# Mutating a minibinder against an RNHCP domain-containing protein

A site that mixes oily and charged side chains poses a chemical problem: a binder must cover the nonpolar surface without stranding charges away from water. The RNHCP domain-containing protein from the Microgenomates group presented such a site, with methionine, leucine and phenylalanine lying among acidic residues.

Target sequence: MAGFFVGKEVKVKNYDWKYTFEKRKAKAYNREQKAGGFTCSHCKQFIVIDDSMGTAHRNHCNYCLWSKHVDLQKPGDRKATCHGGMQPVGLTFKDEGNDKYGNPRQGELKIVHRCAADLAISTNRIAADDDVDALFNILYAAMSLDHEVVAQLQHADVMLLEANDRKMIEVQLFGK

Starting minibinder, 73 residues: QDPEDLSPEEQWLLRRAAHKEAQAFLKARKDGETSETVDEFFARIEGRGPLSSNQREYLARLKIAVAIIYAQQ

Co-folded model of the target and the binder:
């Protein structure tokens, strides 16, 4: 099997070099994506996008947890602010239904966002560099949300986590 | 005492089940699929059997969800 043997040295070396090269290409691409970043319209901090931290696709600020859409255009829009931003209003677990044995399963932790302009609700993934204190502040602040917001979330089938869920959230964040 | 031994995940899932049942009931009322009053609904849930602490929590969560949604009408 000369092809396997040459392919093993070349494939193992080319595979190792190609695998390492492809891994370095992905990290370089991620770093190029994170060489830039965006400014949070809410807290005004600069948010670095770092593909090596898995944040290449996040849209929210890791400090204040407000979401930002990078292409907020201003065609005569005097709102150069984040008033149309997505406010973090709480935490939830994604509804994953049942596992293959019929047992209900807990989904991954999500940030619940509510648009300040059109009141749309979304849930978004936690990023690895999200500020843990900010996450827990959102958890506790959700207990004091306006009644109308809580009702809106319930109509949208979003159930908020509460203060006594902290330990379960820590399992999701820290692996236990 | 088995019902009180739910894991945190199971407790969350119990609360989610209560939330979904409240939504289903209120949707059925809005759609005209039931004439059951809110009080009759709660009595039916209580009538399912003796209320363990988990079932009391389920009912409490159910009542809170109904009250919030109902008050917004």

Every structure and change in binding described here was computed, and none was observed in an experiment.

Initially, the binder's helix 1 laid Trp12 against the target's nonpolar residues and offered Arg15, Arg16 and Lys20 to its carboxylates. Helix 3 added a salt bridge from Arg61 and packed against target residues Val150, Ala151, Gln154 and His155. Each round mutated the parent, meaning the best design up to that point, and was judged against it.

## Round 1: p.Lys27Glu

Carrying p.Lys27Glu, the binder was predicted to bind far worse than the parent. Lys27, in helix 1, had no lasting contact with the target, and the variant could not be placed reliably, so contacts left the loss unexplained. Reversing a charge may have been unfavorable when facing an acidic site.

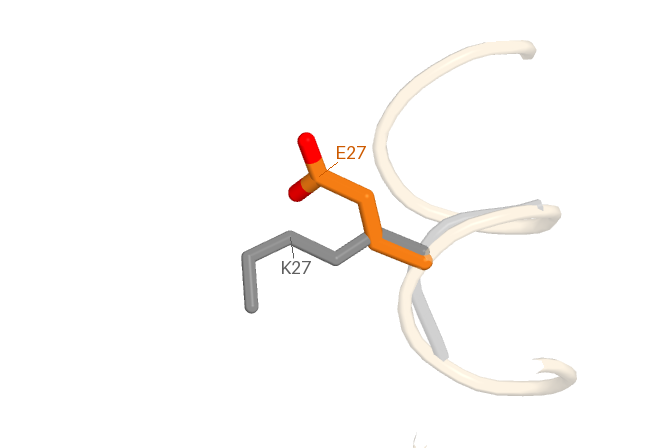
The p.Lys27Glu variant overlaid on the parent's pose, with the old side chain gray and the new one orange; target residues, blue in these close-ups, are too distant to appear. The close-ups each come from a single predicted structure, whose polar contacts are dashed; some don't hold up in repeat predictions, and the text doesn't count them.

## Round 2: p.Trp12Leu/p.Arg61Asn

With p.Trp12Leu/p.Arg61Asn, the binder was expected to bind much less avidly. Trp12 had rested against target Phe93, Met159, Leu160, Leu161 and Met168, while Arg61 had paired with target Glu162. Leucine offers less surface and asparagine no charge, but no dependable pose emerged, and the two effects could not be separated.

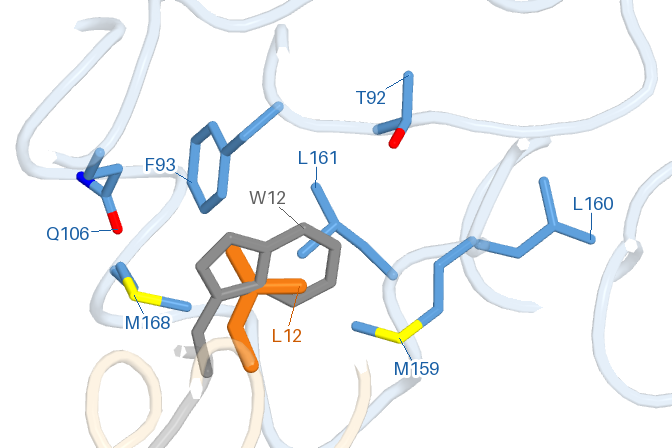
The p.Trp12Leu mutation overlaid on the parent's pose, with target residues including Phe93, Met159, Leu161 and Met168.

## Round 3: p.Trp12Met

The predicted effect of p.Trp12Met on binding was a large reduction. The binding arrangement again became uncertain, this time with Arg61 intact. Hydrophobicity alone was apparently insufficient: a slender, flexible methionine probably could not cover the patch as the broad, rigid indole had.

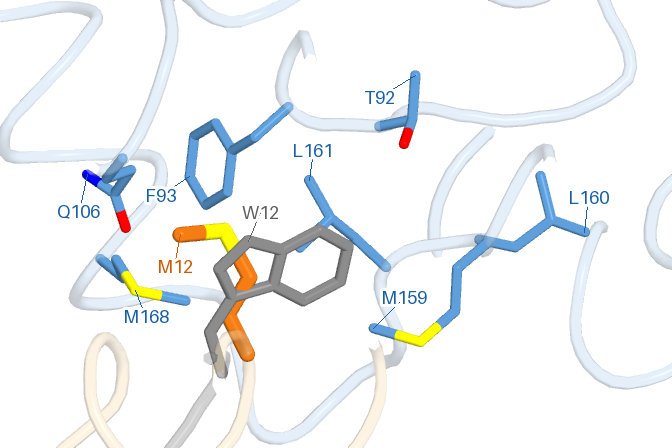
The p.Trp12Met mutation overlaid on the parent's pose, with target residues including Phe93, Met159, Leu161 and Met168.

## Round 4: p.Gln11His

For p.Gln11His, the computed call was improved binding relative to the parent. Neither glutamine nor histidine at this helix 1 position touched the target consistently, so the contacts offered no explanation. The variant became the parent.

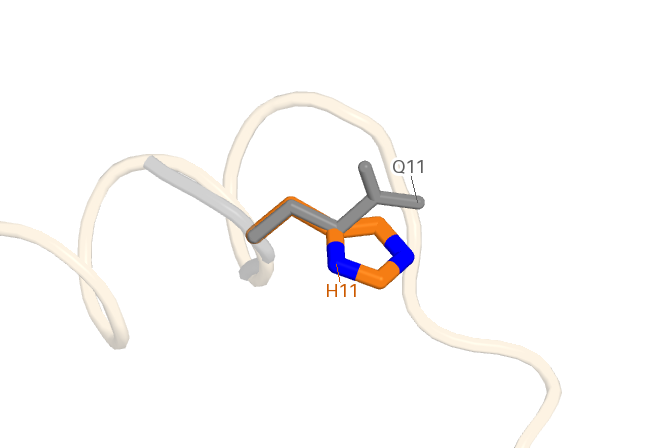
The p.Gln11His mutation, with no target residue near enough to draw.

## Round 5: p.Gln23Asn/p.Gly47Ala

Binding after p.Gln23Asn/p.Gly47Ala was tentatively predicted to improve. In helix 1, Gln23 had leaned on target Gln154 and hydrogen-bonded to its backbone. The shorter Asn23 kept that bond and added hydrogen bonds to the Gln154 side chain and target Asp157. The binder's His19 also gained a hydrogen bond to Gln154, although its Lys20 lost a salt bridge to Asp157 and its Ala65 a backbone hydrogen bond to Gln154.

Position 47, in helix 2, made no steady target contact before or after, but alanine generally stabilizes helices better than glycine. Either mutation could have contributed, and both were carried forward.

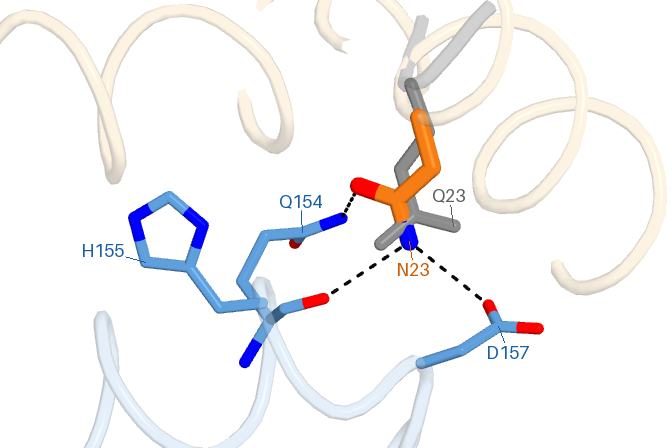
The p.Gln23Asn mutation beside target Gln154, His155 and Asp157.

## Round 6: p.Leu6Ala

Carrying p.Leu6Ala, the binder was modelled as binding worse than the parent. Neither residue engaged the target from this loop before helix 1. The contacts gave no reason, though leucine may have supported the binder's own structure.

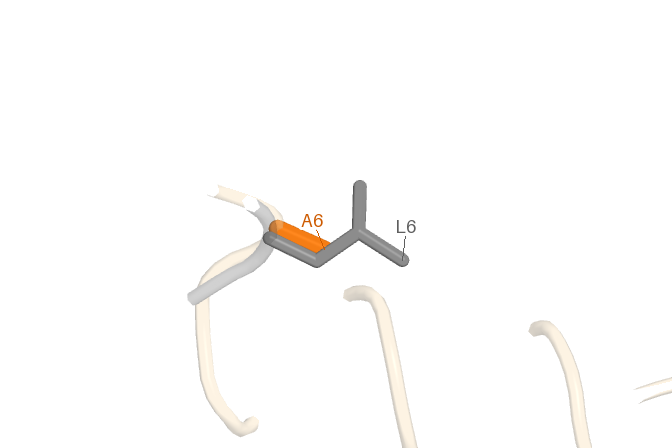
The p.Leu6Ala mutation, with no target residue within drawing range.

## Round 7: p.Glu9Gln/p.Arg15Gln

With p.Glu9Gln/p.Arg15Gln, the prediction was for much less avid binding. Glu9 had touched target Gln106, while Arg15 had lain against target Met159 and formed salt bridges with Glu162 and Asp165. No reliable pose was found. Losing those ion pairs was a plausible cause, although this round did not isolate it.

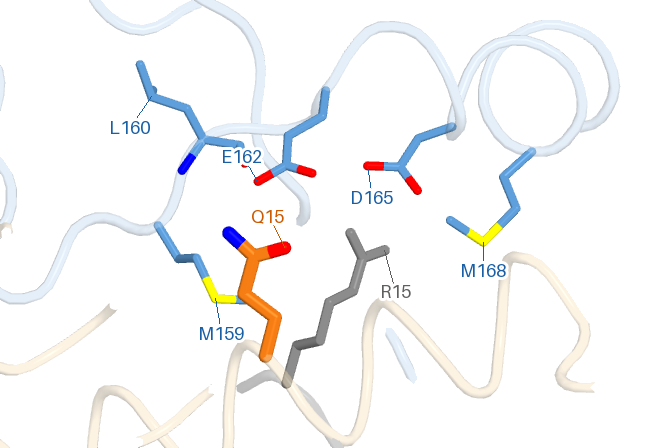
The p.Arg15Gln mutation overlaid on the parent's pose, with target residues including Met159, Glu162 and Asp165.

## Round 8: p.His19Phe/p.Asn23Arg

The computed effect of p.His19Phe/p.Asn23Arg was a large reduction in binding. His19 and Asn23, a helical turn apart, had both hydrogen-bonded to target Gln154 and Asp157. Phenylalanine keeps a ring but lacks histidine's polar nitrogens, and arginine is much longer than asparagine. Together they may have disrupted the network, but the pose was too uncertain to show how.

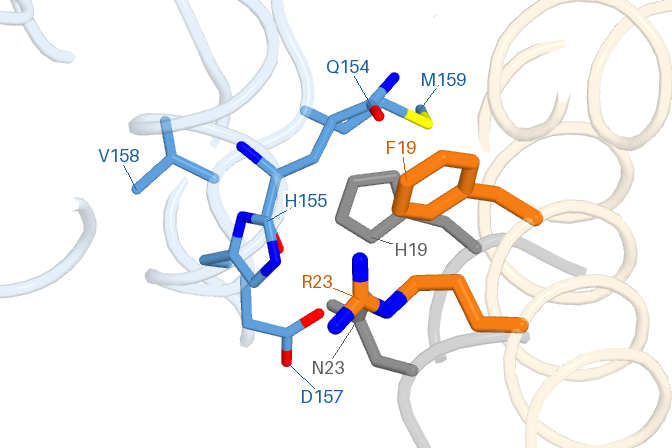
The p.His19Phe/p.Asn23Arg mutations with target Gln154, His155, Asp157, Val158 and Met159.

## Round 9: p.Arg15Ile

For p.Arg15Ile, the predicted verdict was greatly weakened binding. Isoleucine kept neither the salt bridges to target Glu162 and Asp165 nor the packing on Met159. The binder shifted, and its Glu9, Trp12 and Leu13 lost contact with target Gln106, Leu160 and Arg105, respectively. Arginine's reach and charge therefore seemed to help position helix 1.

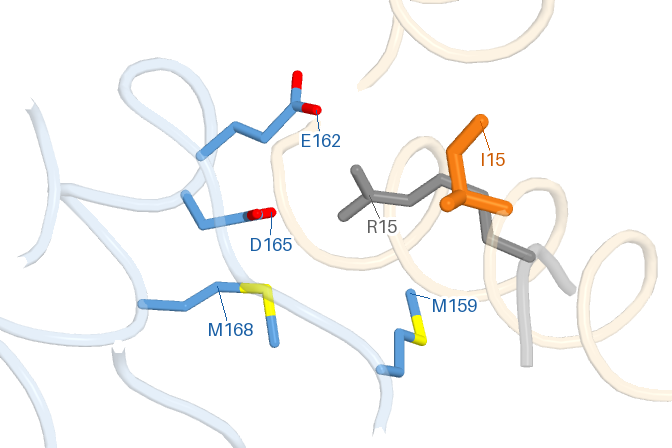
The p.Arg15Ile mutation with target Met159, Glu162, Asp165 and Met168.

## Round 10: p.Arg16Thr

Binding after p.Arg16Thr was provisionally predicted to fall sharply. Arg16 had packed against target Asp95 and Met159 and formed a salt bridge with Asp95. Threonine touched Met159 and target Pro104 but lost Asp95 altogether. Meanwhile, the binder's Trp12 traded target Leu160 and Leu161 for the loop from Pro104 to Gln106. The new packing apparently could not replace the ion pair.

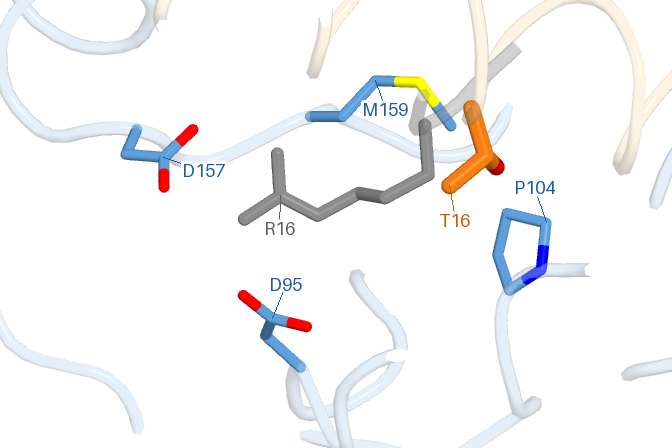
The p.Arg16Thr mutation with target Asp95, Pro104, Asp157 and Met159.

## Round 11: p.Arg15Gly/p.Arg16Lys

Carrying p.Arg15Gly/p.Arg16Lys, the binder was expected to bind far worse than the parent. It had no trustworthy pose. Glycine removed the side chain that had paired with target Glu162 and Asp165, and may have loosened the helix. Lysine preserved the positive charge at position 16, but whether it could serve target Asp95 on its own remained unknown.

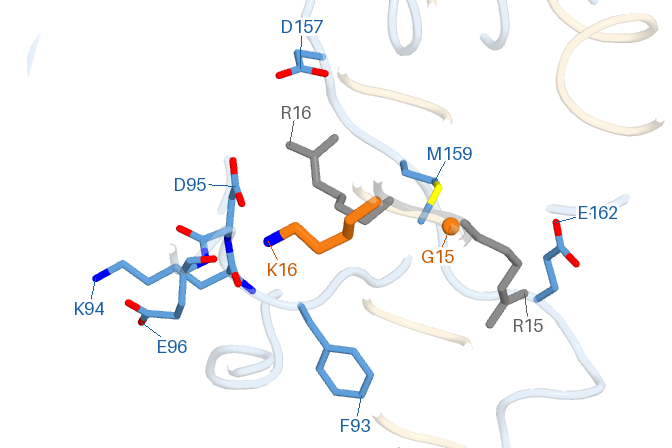
The p.Arg15Gly/p.Arg16Lys mutations overlaid on the parent's pose, with target residues including Asp95, Met159 and Glu162.

## Round 12: p.Arg61Tyr

With p.Arg61Tyr, the modelled binder appeared to bind less avidly. The salt bridge from helix 3 to target Glu162 disappeared, and tyrosine found no steady partner. The penalty was milder than for replacing Arg15 or Arg16, suggesting a supporting role for this ion pair.

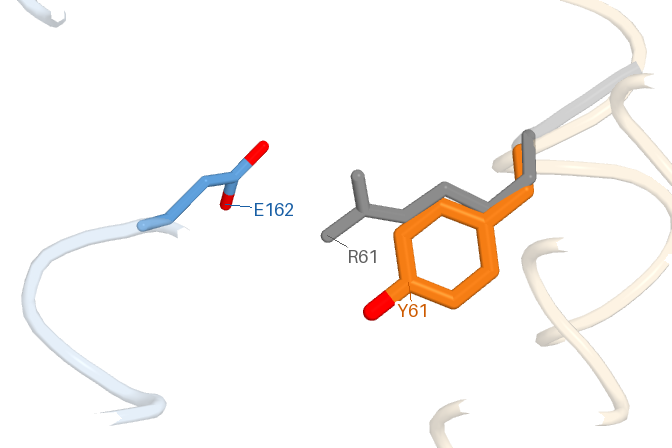
The p.Arg61Tyr mutation beside target Glu162.

## Round 13: p.Trp12Tyr/p.Arg16Ile

The effect of p.Trp12Tyr/p.Arg16Ile was a large predicted reduction in binding. Tyr12 retained the tryptophan's contacts with target Phe93, Met159, Leu161 and Met168, but not Leu160. Ile16 still touched Met159 but lost the salt bridge to target Asp95. That loss echoed round 10 and might have been sufficient, so tyrosine's own cost could not be judged.

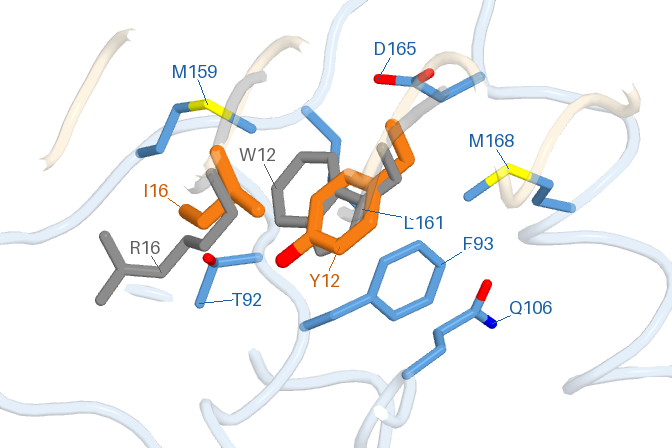
The p.Trp12Tyr/p.Arg16Ile mutations with target residues including Phe93, Met159, Leu161 and Met168.

## Round 14: p.His19Asp

For p.His19Asp, the computed call was weakened binding. Aspartate kept the hydrogen bond to target Gln154 and the packing on Met159, but lost histidine's contacts with Asp157, perhaps because like charges repel. The binder's Arg15 also lost its salt bridge to target Glu162. New packing by its Arg61 on target Met159 and its Ala71 on target His147 evidently did not compensate.

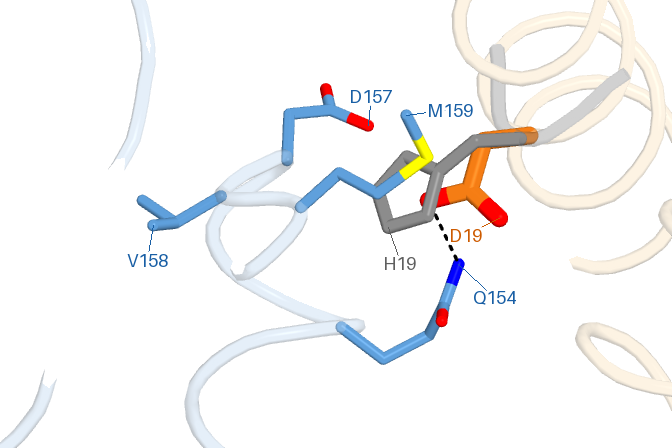
The p.His19Asp mutation with target Gln154, Asp157, Val158 and Met159.

## Round 15: p.Glu9Asp/p.Leu13Met

Binding after p.Glu9Asp/p.Leu13Met was tentatively predicted to stay about the same. Glu9 had packed on target Gln106, and Leu13 on the target loop from Pro104 to Gln106. Asp9 only grazed target Gln106 and Met168, and Met13 only brushed target Asn103 and Pro104. The binder's Trp12 took up the loop contacts while releasing Leu160 and Leu161. The original contacts thus seemed replaceable, but the parent was retained.

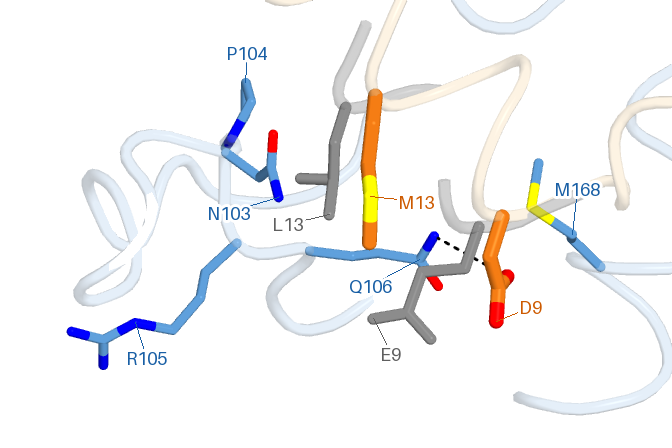
The p.Glu9Asp/p.Leu13Met mutations with target Asn103, Pro104, Arg105, Gln106 and Met168.

## Round 16: p.Asn23Arg

Carrying p.Asn23Arg, the binder was predicted to bind worse than the parent. Arginine formed a salt bridge with target Asp157 and hydrogen-bonded to the backbone of Gln154 and His155, and the binder's Lys20 regained Asp157. However, both position 23 and the binder's His19 lost their hydrogen bonds to the Gln154 side chain. A compact polar network apparently suited this spot better than added charge. The larger loss in round 8 suggested that Phe19 had imposed a further cost there.

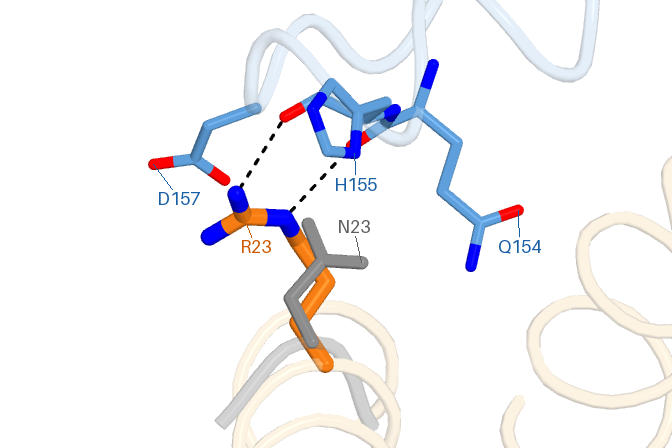
The p.Asn23Arg mutation beside target Gln154, His155 and Asp157.

## Round 17: p.Leu13Ala

With p.Leu13Ala, the binder was expected to bind more avidly. Where leucine had touched target Pro104, Arg105 and Gln106, alanine touched only Pro104. The binder's Trp12 gained Pro104 and Gln106 while leaving Leu160 and Leu161, its Arg15 gained packing on target Glu162, and its Glu9 lost Gln106.

A smaller neighbor may have let helix 1 settle more comfortably. Similar changes at Trp12 had brought no gain in rounds 10 and 15, however, so they could not explain the result alone. The mutation was kept.

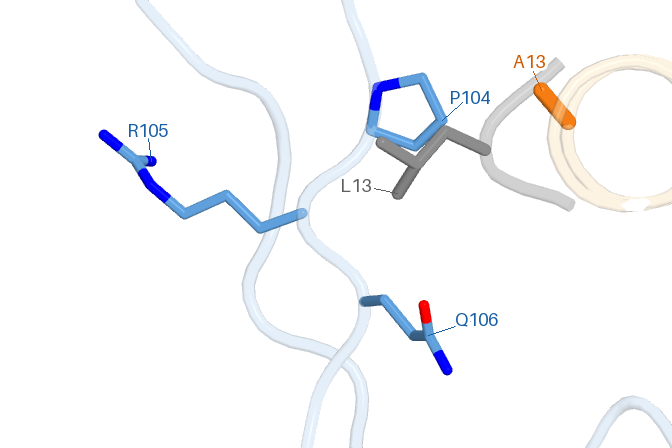
The p.Leu13Ala mutation beside target Pro104, Arg105 and Gln106.

## The resulting design

The best design overall carried p.Gln11His/p.Leu13Ala/p.Gln23Asn/p.Gly47Ala. It was predicted to bind far better than the starting design, with a confidently modelled interface.

Final sequence: QDPEDLSPEEHWALRRAAHKEANAFLKARKDGETSETVDEFFARIEARGPLSSNQREYLARLKIAVAIIYAQQ

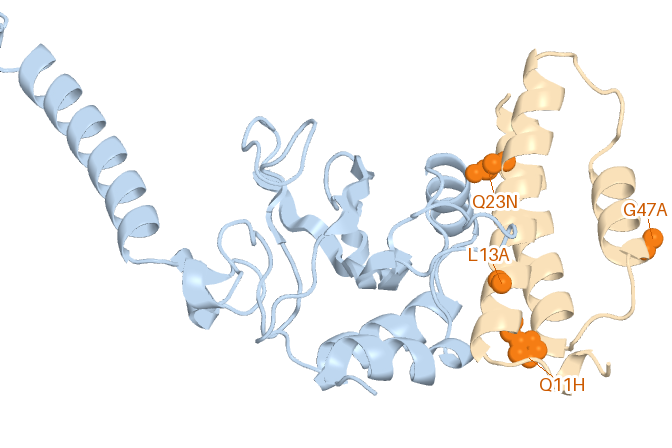
The whole final complex, with the target pale blue, the binder pale orange and side chains that differ from the start as orange spheres.

## What this target wants from a binder

The predictions favored an interface carried by helix 1, with a broad aromatic side chain beside long, positive ones. Trp12 finally covered target Phe93, Pro104, Gln106, Met159 and Met168. Arg15 paired with target Glu162 and Asp165, and Arg16 with target Asp95. Farther along, they favored compact hydrogen-bonding residues, His19 and Asn23, facing target Gln154 and Asp157, and a small alanine at position 13 against target Pro104.

On helix 3, they favored Arg61 opposite target Glu162. The binder's Ile64, Ala65, Ile68 and Ile69 packed along the target helix from His147 to His155, and its Lys20 paired with target Asp95 and Asp157, but these positions were never varied. His11 was favored for reasons the contacts did not reveal, and Ala47 was tested only alongside Asn23.

The predictions argued against replacing Trp12 with a nonaromatic chain, removing the charge at 15, 16 or 61, or placing an acid at 19 or a long arginine at 23. They also disfavored glutamate at 27 and alanine at 6, so even positions without steady target contacts could not be assumed free to change.